The target is ferrous iron transport protein A from an unclassified Clostridium.

Target sequence: MSIVDLRPGENGYIYNIKCDDKLSKRLLALGCIEGTKVTFKASAPLGDPVIINIRGFDLAIRKKDAKNIHIKEA

The site spans a helix carrying K25, R26, L28, A29 and L30, strand residues K41 to S43, I51 and F57 to A60, and nearby loops. The binder is an antibody Fv.

Starting design: VH: EVKLVESEGGLVQPGSSMKFSCTASGFTVSNSMLAWVRQVPGKGLEWVANILPGPGDTDYLDSLKSRFIISRDNAKNILYLQMSSLKSEDTATYYCARFSNGNALAYWGQGTTLTVSS VL: DIVMTQSQKFMSTSVGDRVSVTCKASQNIVFLLAWYQQKPGQSPKALIYSATKRLSGVPDRFTGSGSGTDFTLTINNVQSEDLAYFCQQSSVFYMTFGGGTKLEIK

Structure prediction before any mutation:
């Protein structure tokens, strides 16, 4: 499952990140590694972009990129 | 107390280089997301660059990325802005700043003025 | 790039008034917006983050509202100072500022 499968307020735990190299490096710099908790905060009406919280940072992520952030449930 | 202090500004000629430093206290620069923001006298704010914590990936305003370099010295707890090939439109007050909740810049230095004059 | 537009560059007001400063984003930014105050000769001061949340120590006469593309900073009980207000879209990797709105106290 990926971030796009979460509803507002739901948490997931990062399993794998398959984003492009630039975004993946930036997520790593924010501490986004396997086991990191991610919270789905909100989305625009059409589901793009989505807002997630990772380690206290709110990120606007394109839906296409959010599909490549794979998570597992608690 | 979180504090940011920019180095002294200056007057330089077009084509010159200049380096600003920003001395941080009350927090560790390597663990923080930091930015440079500039303001032309009487104008609004313009983002220049930021640097992420950890390995320190950087991002720049597209028009500046060929001439400006943000960096830091983790041992000295200092943030830098290296500026080269300076132009008159680079005349501004430069601020170093630290990100906080909601990606807002909650902590700012007092600013330092660069004047590029022919 | 996301353009932030503050359509009113100047607004006339009086001490004690209620004023609304507006900001429009060129793309939907959901709630990733901050508001700043700047006094003449001073560094900007962050007031609001995440569109509606006040930073610590910010008086409750400052209220942020809106989401998506349209945002408002409401200032109750305007004080007797010439102040400028700026909005900022809050991206982790880059940011853009509105052009600013200056209150002119008469």
């Amino acid at each position: 499952m990926s971030i796009v499968d979460l509803r507002p307020g739901e948490n997931g735990y990062i399993y794998n990140i398959k984003c492009d190299d630039k975004l993946s490096k930036r997520l790593l710099a924010l501490g986004c590694i396997e086991g990191t908790k991610v919270t789905f905060k909100a989305s625009a009406p059409l589901g793009d972009p989505v807002i997630i919280n990772i380690r206290g940072f709110d990120l606007a992520i394109r839906k296409k990129d959010a599909k490549n952030i794979h998570i597992k449930e608690a | 107390e979180v504090k940011l202090v920019e180095s002294e500004g200056g007057l330089v000629q077009p084509g010159s280089s200049m380096k600003f430093s920003c001395t941080a206290s009350g927090f560790t620069v390597s663990n923080s997301m930091l930015a440079w923001v500039r303001q032309v006298p009487g104008k609004g704010l313009e983002w220049v660059a930021n640097i992420l914590p950890g390995p320190g990936d950087t991002d720049y305003l597209d028009s500046l990325k060929s001439r400006f370099i943000i960096s830091r010295d983790n041992a000295k707890n200092i943030l830098y802005l290296q500026m080269s090939s300076l132009k008159s439109e680079d005349t501004a007050t430069y601020y170093c700043a630290r990100f906080s909740n909601g990606n807002a810049l909650a902590y700012w230095g007092q600013g330092t003025t660069l004047t590029v004059s022919s | 790039d996301i353009v932030m537009t503050q359509s009113q560059k100047f607004m006339s007001t009086s001490v004690g008034d209620r004023v609304s400063v507006t900001c429009k984003a060129s793309q939907n930014i959901v709630f990733l917006l901050a508001w700043y105050q700047q006094k003449p000769g001073q560094s900007p001061k962050a007031l609001i983050y995440s569109a509606t949340k006040r930073l610590s120590g910010v008086p409750d006469r400052f209220t942020g509202s809106g989401s998506g593309t349209d945002f408002t900073l409401t200032i109750n009980n305007v004080q007797s100072e010439d102040l400028a207000y700026f909005c900022q879209q809050s991206s982790v990797f880059y940011m853009t500022f509105g052009g600013g709105t200056k209150l002119e106290i008469k």

Binder residues take the prefix H: (heavy) or L: (light), target residues take none, and numbering runs sequentially along each chain. All structures and outcomes here are computed, not measured.

## Variant 1

H:L52Y replaces a leucine lying against R26 and A29, while H:G54F and H:N101Q alter residues with no stable contact. In this variant, predicted binding is about as strong as in the starting design, which remains the incumbent. H:Y52 keeps the same partners, H:F54 only grazes A29, and H:Q101 finds no lasting partner.

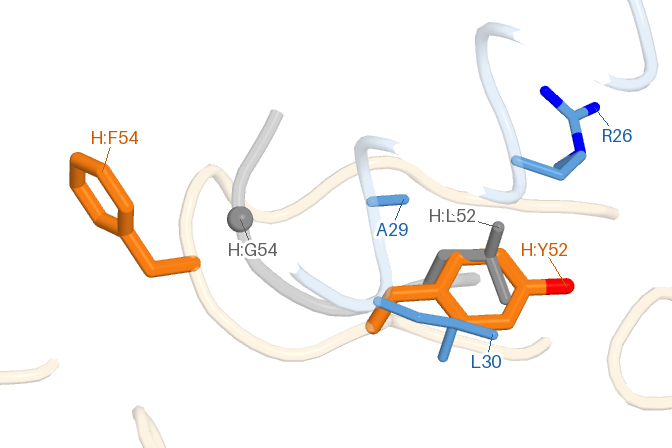
H:L52Y and H:G54F, old side chains gray and new ones orange, with target R26, A29 and L30 in blue. Dashes in these pictures mark polar contacts in a single prediction; only those that persist from model to model count as bonds in the text.

## Variant 2

H:D59E lengthens the salt-bridge partner of R26, and H:N103D changes an amide hydrogen-bonded to the D58 backbone. Predicted binding suffers badly. No reliable pose emerges. A carboxylate beside D58 may be repelled, but the two mutations are not separated.

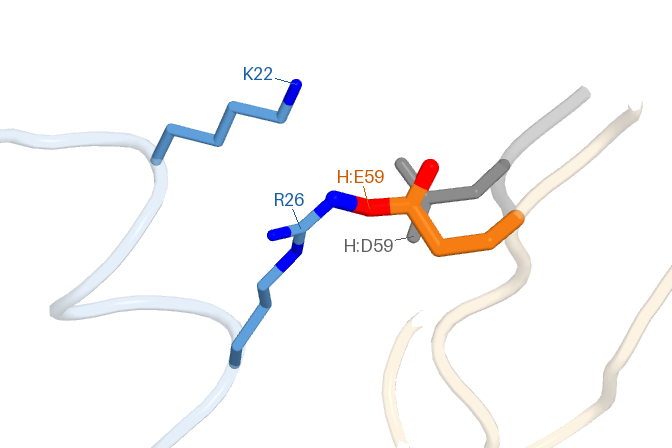
H:D59E with K22 and R26.

## Variant 3

H:D57N changes a residue brushing K25 and R26, L:N28F one touching A44, and L:F93I one resting on L23 and R26. Against the incumbent, the trio is predicted to lose heavily on binding. The binder's placement becomes uncertain, leaving the cause unresolved.

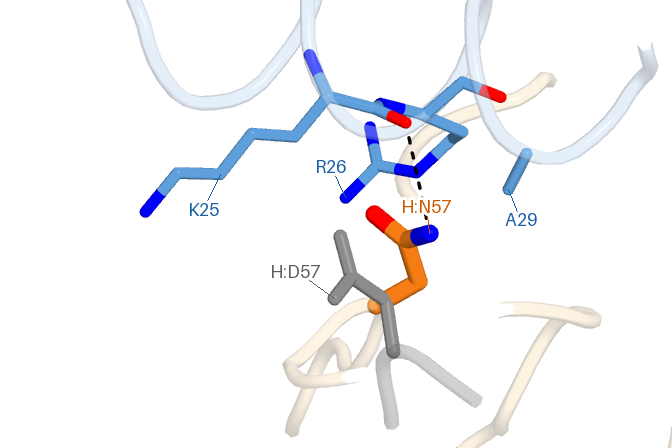
H:D57N with K25, R26 and A29.

## Variant 4

H:L52Y and H:G54F return as a pair, replacing the leucine on R26 and A29 and the uninvolved glycine. They are expected to leave the binder holding about as tightly. H:Y52 meets A29 and L30, while H:F54 touches L28 and makes a backbone hydrogen bond with A29. L:N28 leaves A44, possibly offsetting those gains. The starting design stays.

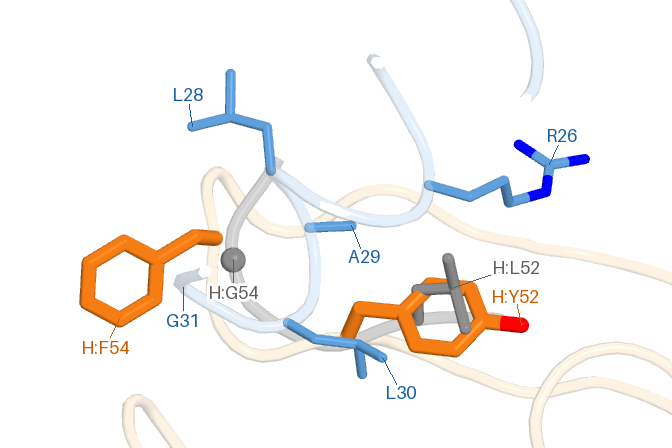
H:L52Y and H:G54F with R26 and L28 to G31.

## Variant 5

L:L32N puts an amide where leucine contacts I51, D58 and A60. In this variant, modelled binding is far weaker than in the incumbent. No dependable pose remains. Asparagine is similar in size but polar, so the patch around I51 probably needs nonpolar cover.

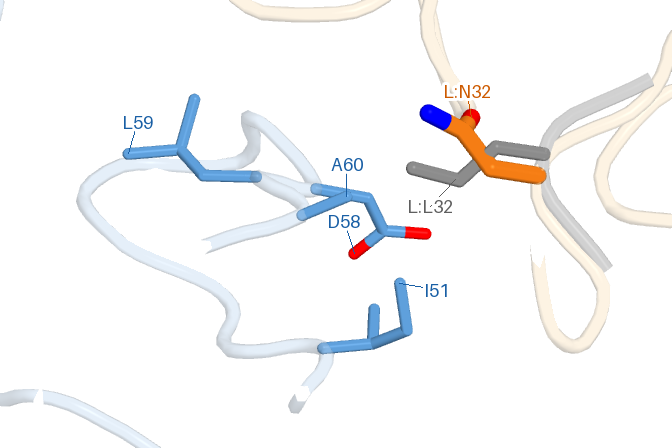
L:L32N with I51 and D58 to A60.

## Variant 6

H:G54F, H:P55L and H:D57L rework CDR-H2, where glycine has no stable partner, proline touches A29 and aspartate skims K25 and R26. Predicted binding improves, making this the incumbent. H:F54 reaches L30 and R55, H:L55 covers L28 and A29, and H:L57 lies along K25, R26 and A29. Together they plausibly match the helix's nonpolar surface, including the carbon stems of its charged residues.

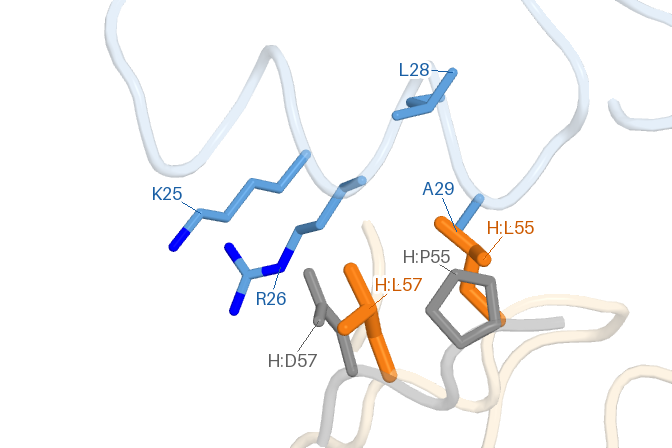
H:D57L and H:P55L with K25, R26, L28 and A29.

## Variant 7

H:V29F enlarges a CDR-H1 residue with no persistent target contact. It wins on predicted binding and is carried forward. H:F29 also stays off the target, but H:F54 gains contact with A29 and G31 and a backbone hydrogen bond to A29, while H:P53 leaves L30. The effect looks indirect, perhaps a repositioning of CDR-H2.

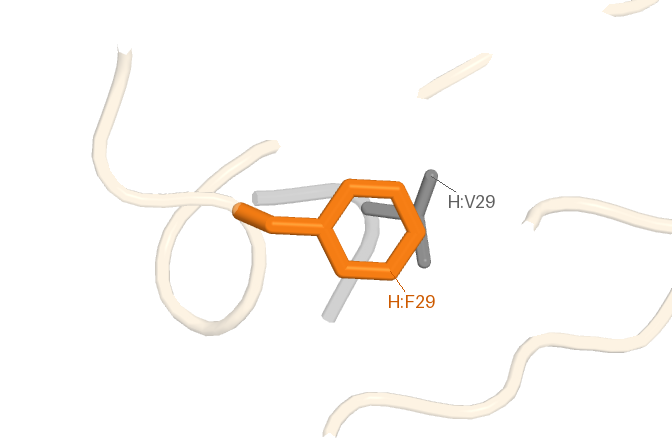
H:V29F, with no target residue close enough to draw.

## Variant 8

H:F54N removes the ring on A29, L30, G31 and R55, and L:F31M the ring on K41, A42 and I51. The pair is expected to leave binding about as tight, and the incumbent stays. L:M31 keeps only I51. H:N54 keeps only A29 but adds another hydrogen bond to its backbone, which may compensate for lost packing.

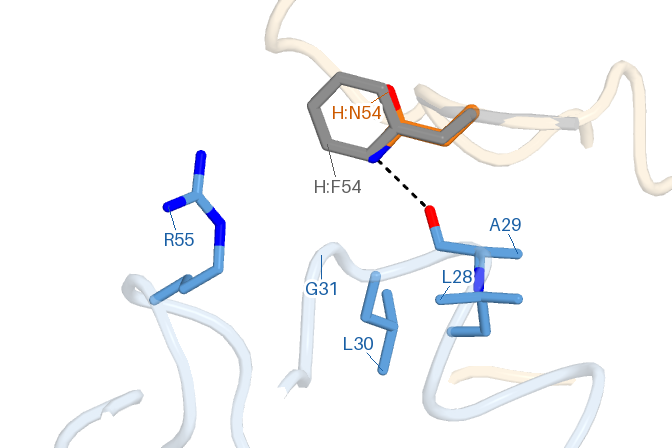
H:F54N with L28 to G31 and R55.

## Variant 9

H:N103Y replaces the asparagine that touches D58 and hydrogen-bonds to its backbone. In this variant, computed binding is weaker than in the incumbent. Tyrosine spreads over F57, D58 and L59 but loses the hydrogen bond, which seems worth more than the added surface.

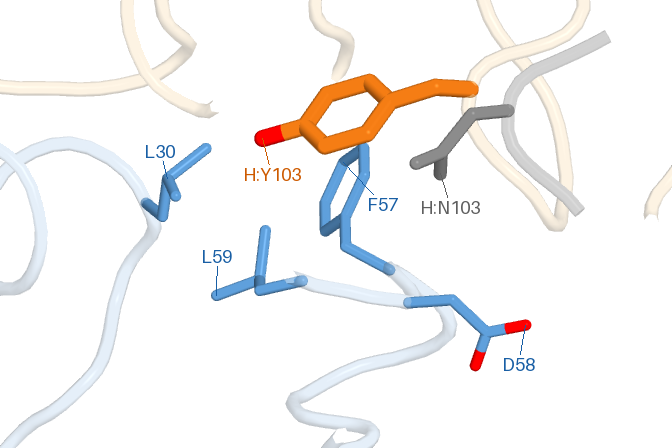
H:N103Y with L30 and F57 to L59.

## Variant 10

L:F31P replaces the phenylalanine on K41, A42 and I51. Predicted binding suffers. Proline reaches only I51, although L:V30 gains P49 and A60 and the H:G102 backbone bonds to D58. Methionine lost the same contacts in variant 8, so either proline's rigid backbone matters or the accompanying mutation masked a cost there.

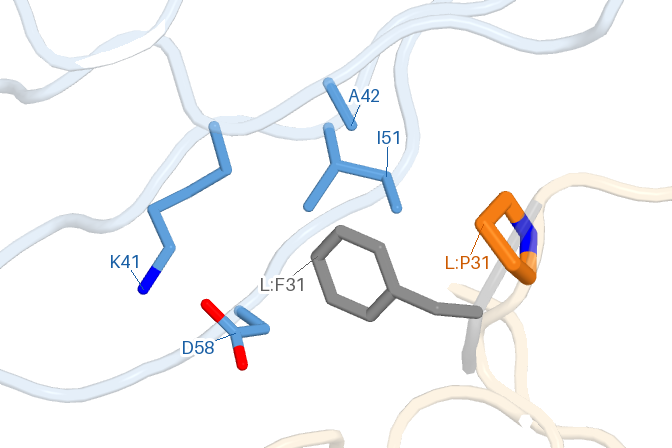
L:F31P with K41, A42, I51 and D58.

## Variant 11

H:F54G and H:L57D restore starting residues, removing the ring on A29 to G31 and R55 and the leucine on K25, R26 and A29. Against the incumbent, they lose on predicted binding. Glycine disengages, aspartate only brushes the helix, and H:L55 loses L28 and A29, suggesting that these loop residues support one another.

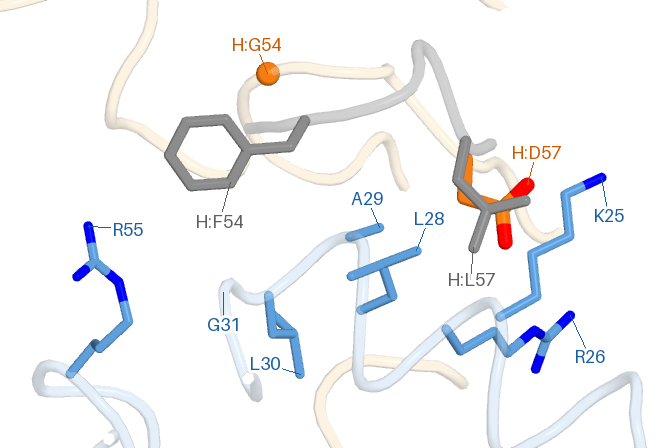
H:F54G and H:L57D with K25, R26, L28 to G31 and R55.

## Variant 12

H:L52Y, alone this time, replaces a leucine now touching A29 and L30. It is expected to leave the binder holding more tightly, and joins the incumbent. Tyrosine keeps both partners and adds R26, while L:F93 trades L30 for L23. Given the ties in variants 1 and 4, its longer reach may pay only within the remodelled loop.

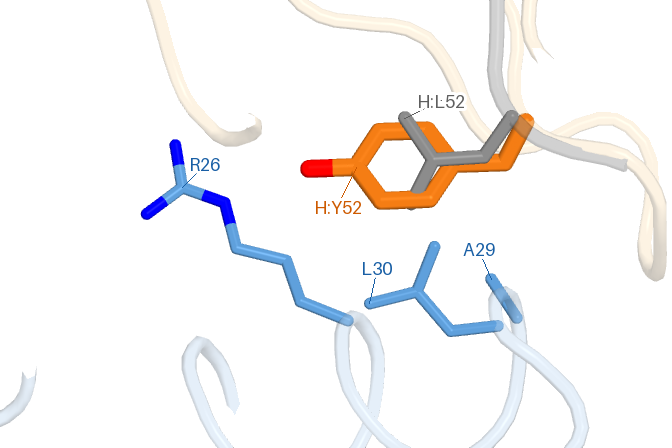
H:L52Y with R26, A29 and L30.

## Variant 13

H:L55S shrinks the residue on L28 and A29, L:F31H changes the ring on K41, A42 and I51, and L:F93G deletes the ring on L23, R26 and L59. Here modelled binding is weaker than in the incumbent. Serine retains A29, histidine retains I51, glycine grazes R26, and H:L57 loses K25. The lost packing apparently outweighs new hydrogen bonds from H:Y52 to R26 and from L:S91 to the A60 backbone.

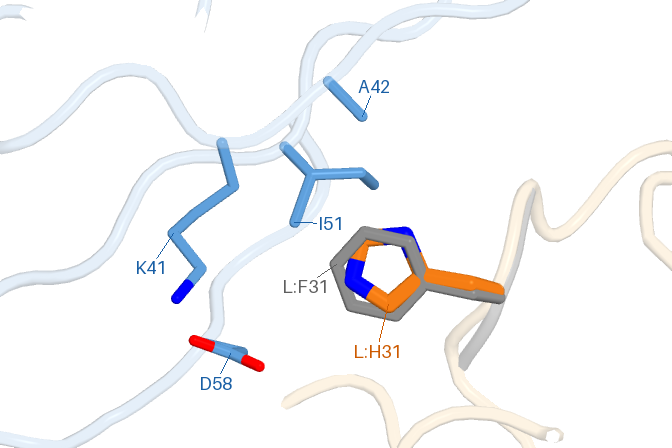
L:F31H with K41, A42, I51 and D58.

## Variant 14

H:N31E adds a charge where asparagine has no regular partner. Predicted binding is essentially unaffected, and the mutation is not kept. Glutamate just reaches R55, probably too loosely for a useful salt bridge.

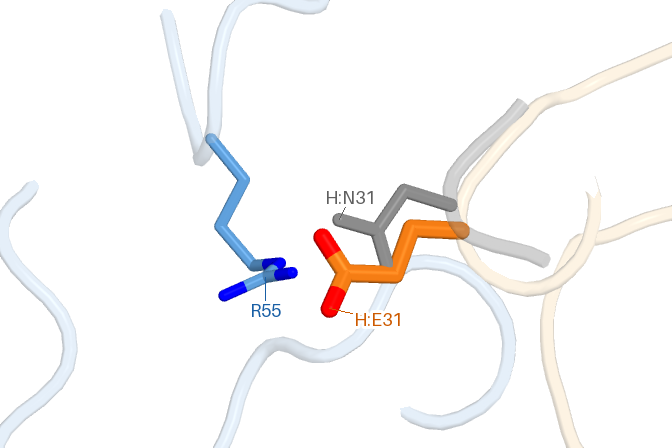
H:N31E with R55.

## Variant 15

L:S91L and L:Y94T change two CDR-L3 residues without stable target contacts. The pair wins on predicted binding and is carried forward. L:L91 settles on A60, while L:T94 remains unengaged. H:Y52 gains a hydrogen bond to R26, and L:F93 gains L30 and F57. Meanwhile L:V30 leaves S43, L:L32 leaves A60 and L:V92 leaves L30. The benefit may come from this overall reseating, and neither mutation is isolated.

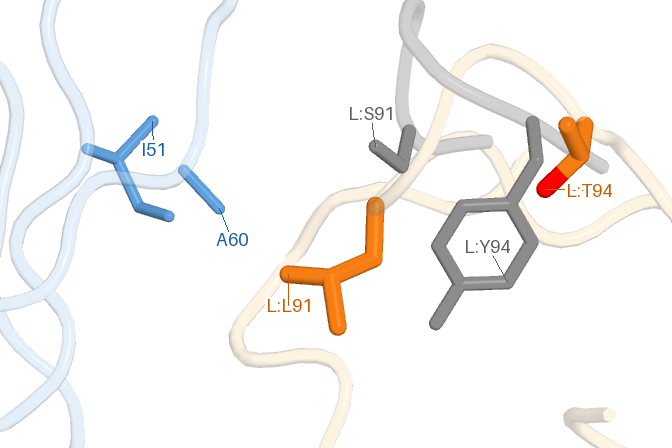
L:S91L and L:Y94T with I51 and A60.

## Variant 16

H:F54V shortens the side chain spanning A29, L30, G31 and R55. It is expected to leave the binder holding less tightly. Valine keeps only the A29 contact and backbone hydrogen bond. It may fall short because it has neither phenylalanine's reach nor asparagine's extra hydrogen bond.

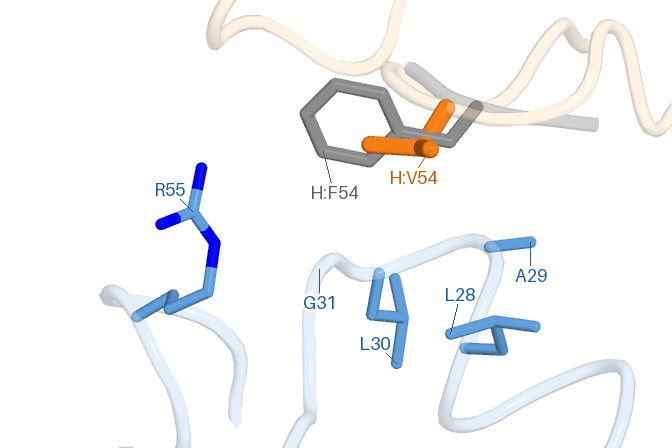
H:F54V with L28 to G31 and R55.

## Variant 17

L:V30F enlarges the valine against A44 and I51. In this variant, computed binding is about as strong as in the incumbent, which stays. The ring adds P49 while H:L57 loses K25, possibly an even trade.

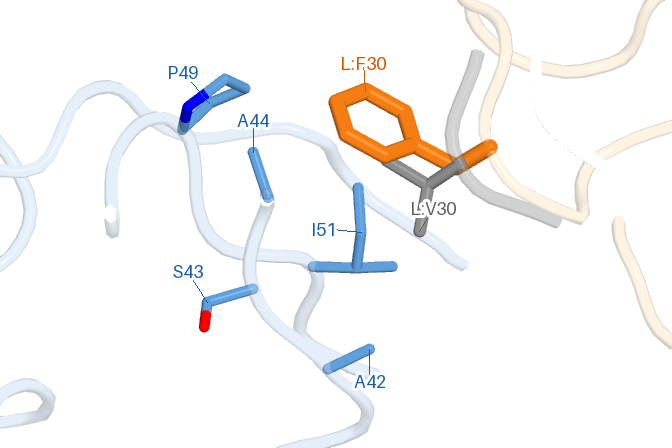
L:V30F with A42 to A44, P49 and I51.

## Variant 18

H:Y52L reverts the tyrosine that covers R26, A29 and L30 and hydrogen-bonds to R26. Predicted binding suffers greatly. Leucine keeps A29 and L30 but loses R26, and L:F93 comes off F57. The hydrogen bond acquired in variant 15 may explain why this loss exceeds the gain in variant 12.

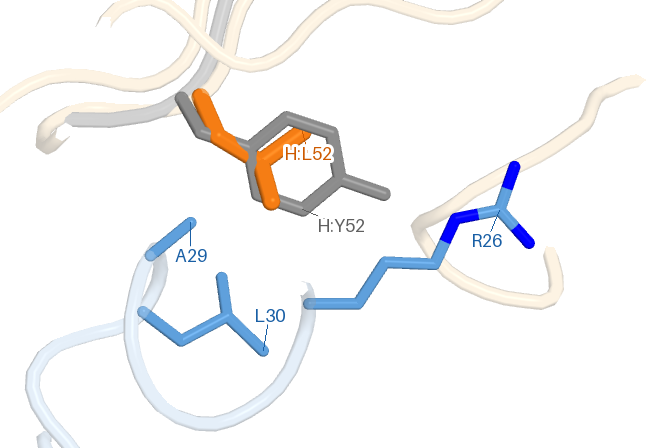
H:Y52L with R26, A29 and L30.

## The resulting design

Variant 15 is the overall best. It carries H:V29F, H:L52Y, H:G54F, H:P55L, H:D57L, L:S91L and L:Y94T. Its interface is confidently modelled, and its predicted binding is far better than the starting design's.

Final design: VH: EVKLVESEGGLVQPGSSMKFSCTASGFTFSNSMLAWVRQVPGKGLEWVANIYPFLGLTDYLDSLKSRFIISRDNAKNILYLQMSSLKSEDTATYYCARFSNGNALAYWGQGTTLTVSS VL: DIVMTQSQKFMSTSVGDRVSVTCKASQNIVFLLAWYQQKPGQSPKALIYSATKRLSGVPDRFTGSGSGTDFTLTINNVQSEDLAYFCQQSLVFTMTFGGGTKLEIK

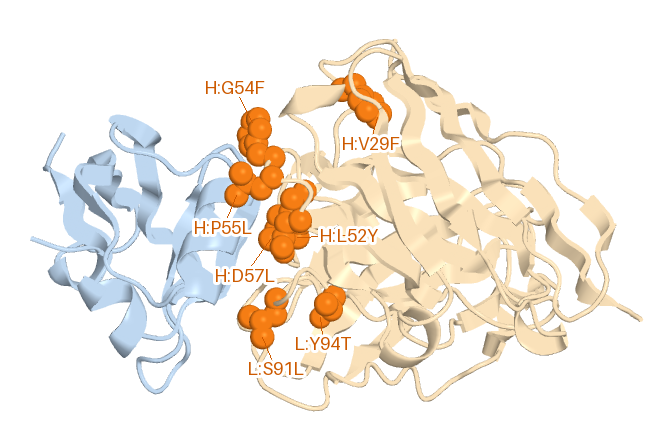
The final complex, target pale blue and binder pale orange, with side chains that differ from the start as orange spheres.

Along the helix, the predictions favor a largely nonpolar CDR-H2, with H:Y52 packing against and hydrogen-bonding to R26, H:F54 reaching L30 and R55, and H:L55 and H:L57 around A29. The two leucines are tested only in combinations, as is asparagine, a possible substitute for H:F54. H:F29 appears to help from outside the interface.

Along the strands, they favor an amide at H:N103 for the D58 backbone and a hydrophobic side chain at L:L32 over I51. Nonpolar L:F31 and L:L91 extend that cover, and aromatic L:F93 bridges helix and strand.

They disfavor polar asparagine in place of L:L32, proline for L:F31, tyrosine for H:N103, and smaller aliphatic replacements for H:Y52 or H:F54 in the remodelled loop. Added bulk at L:V30 or negative charge at H:N31 brings no predicted gain.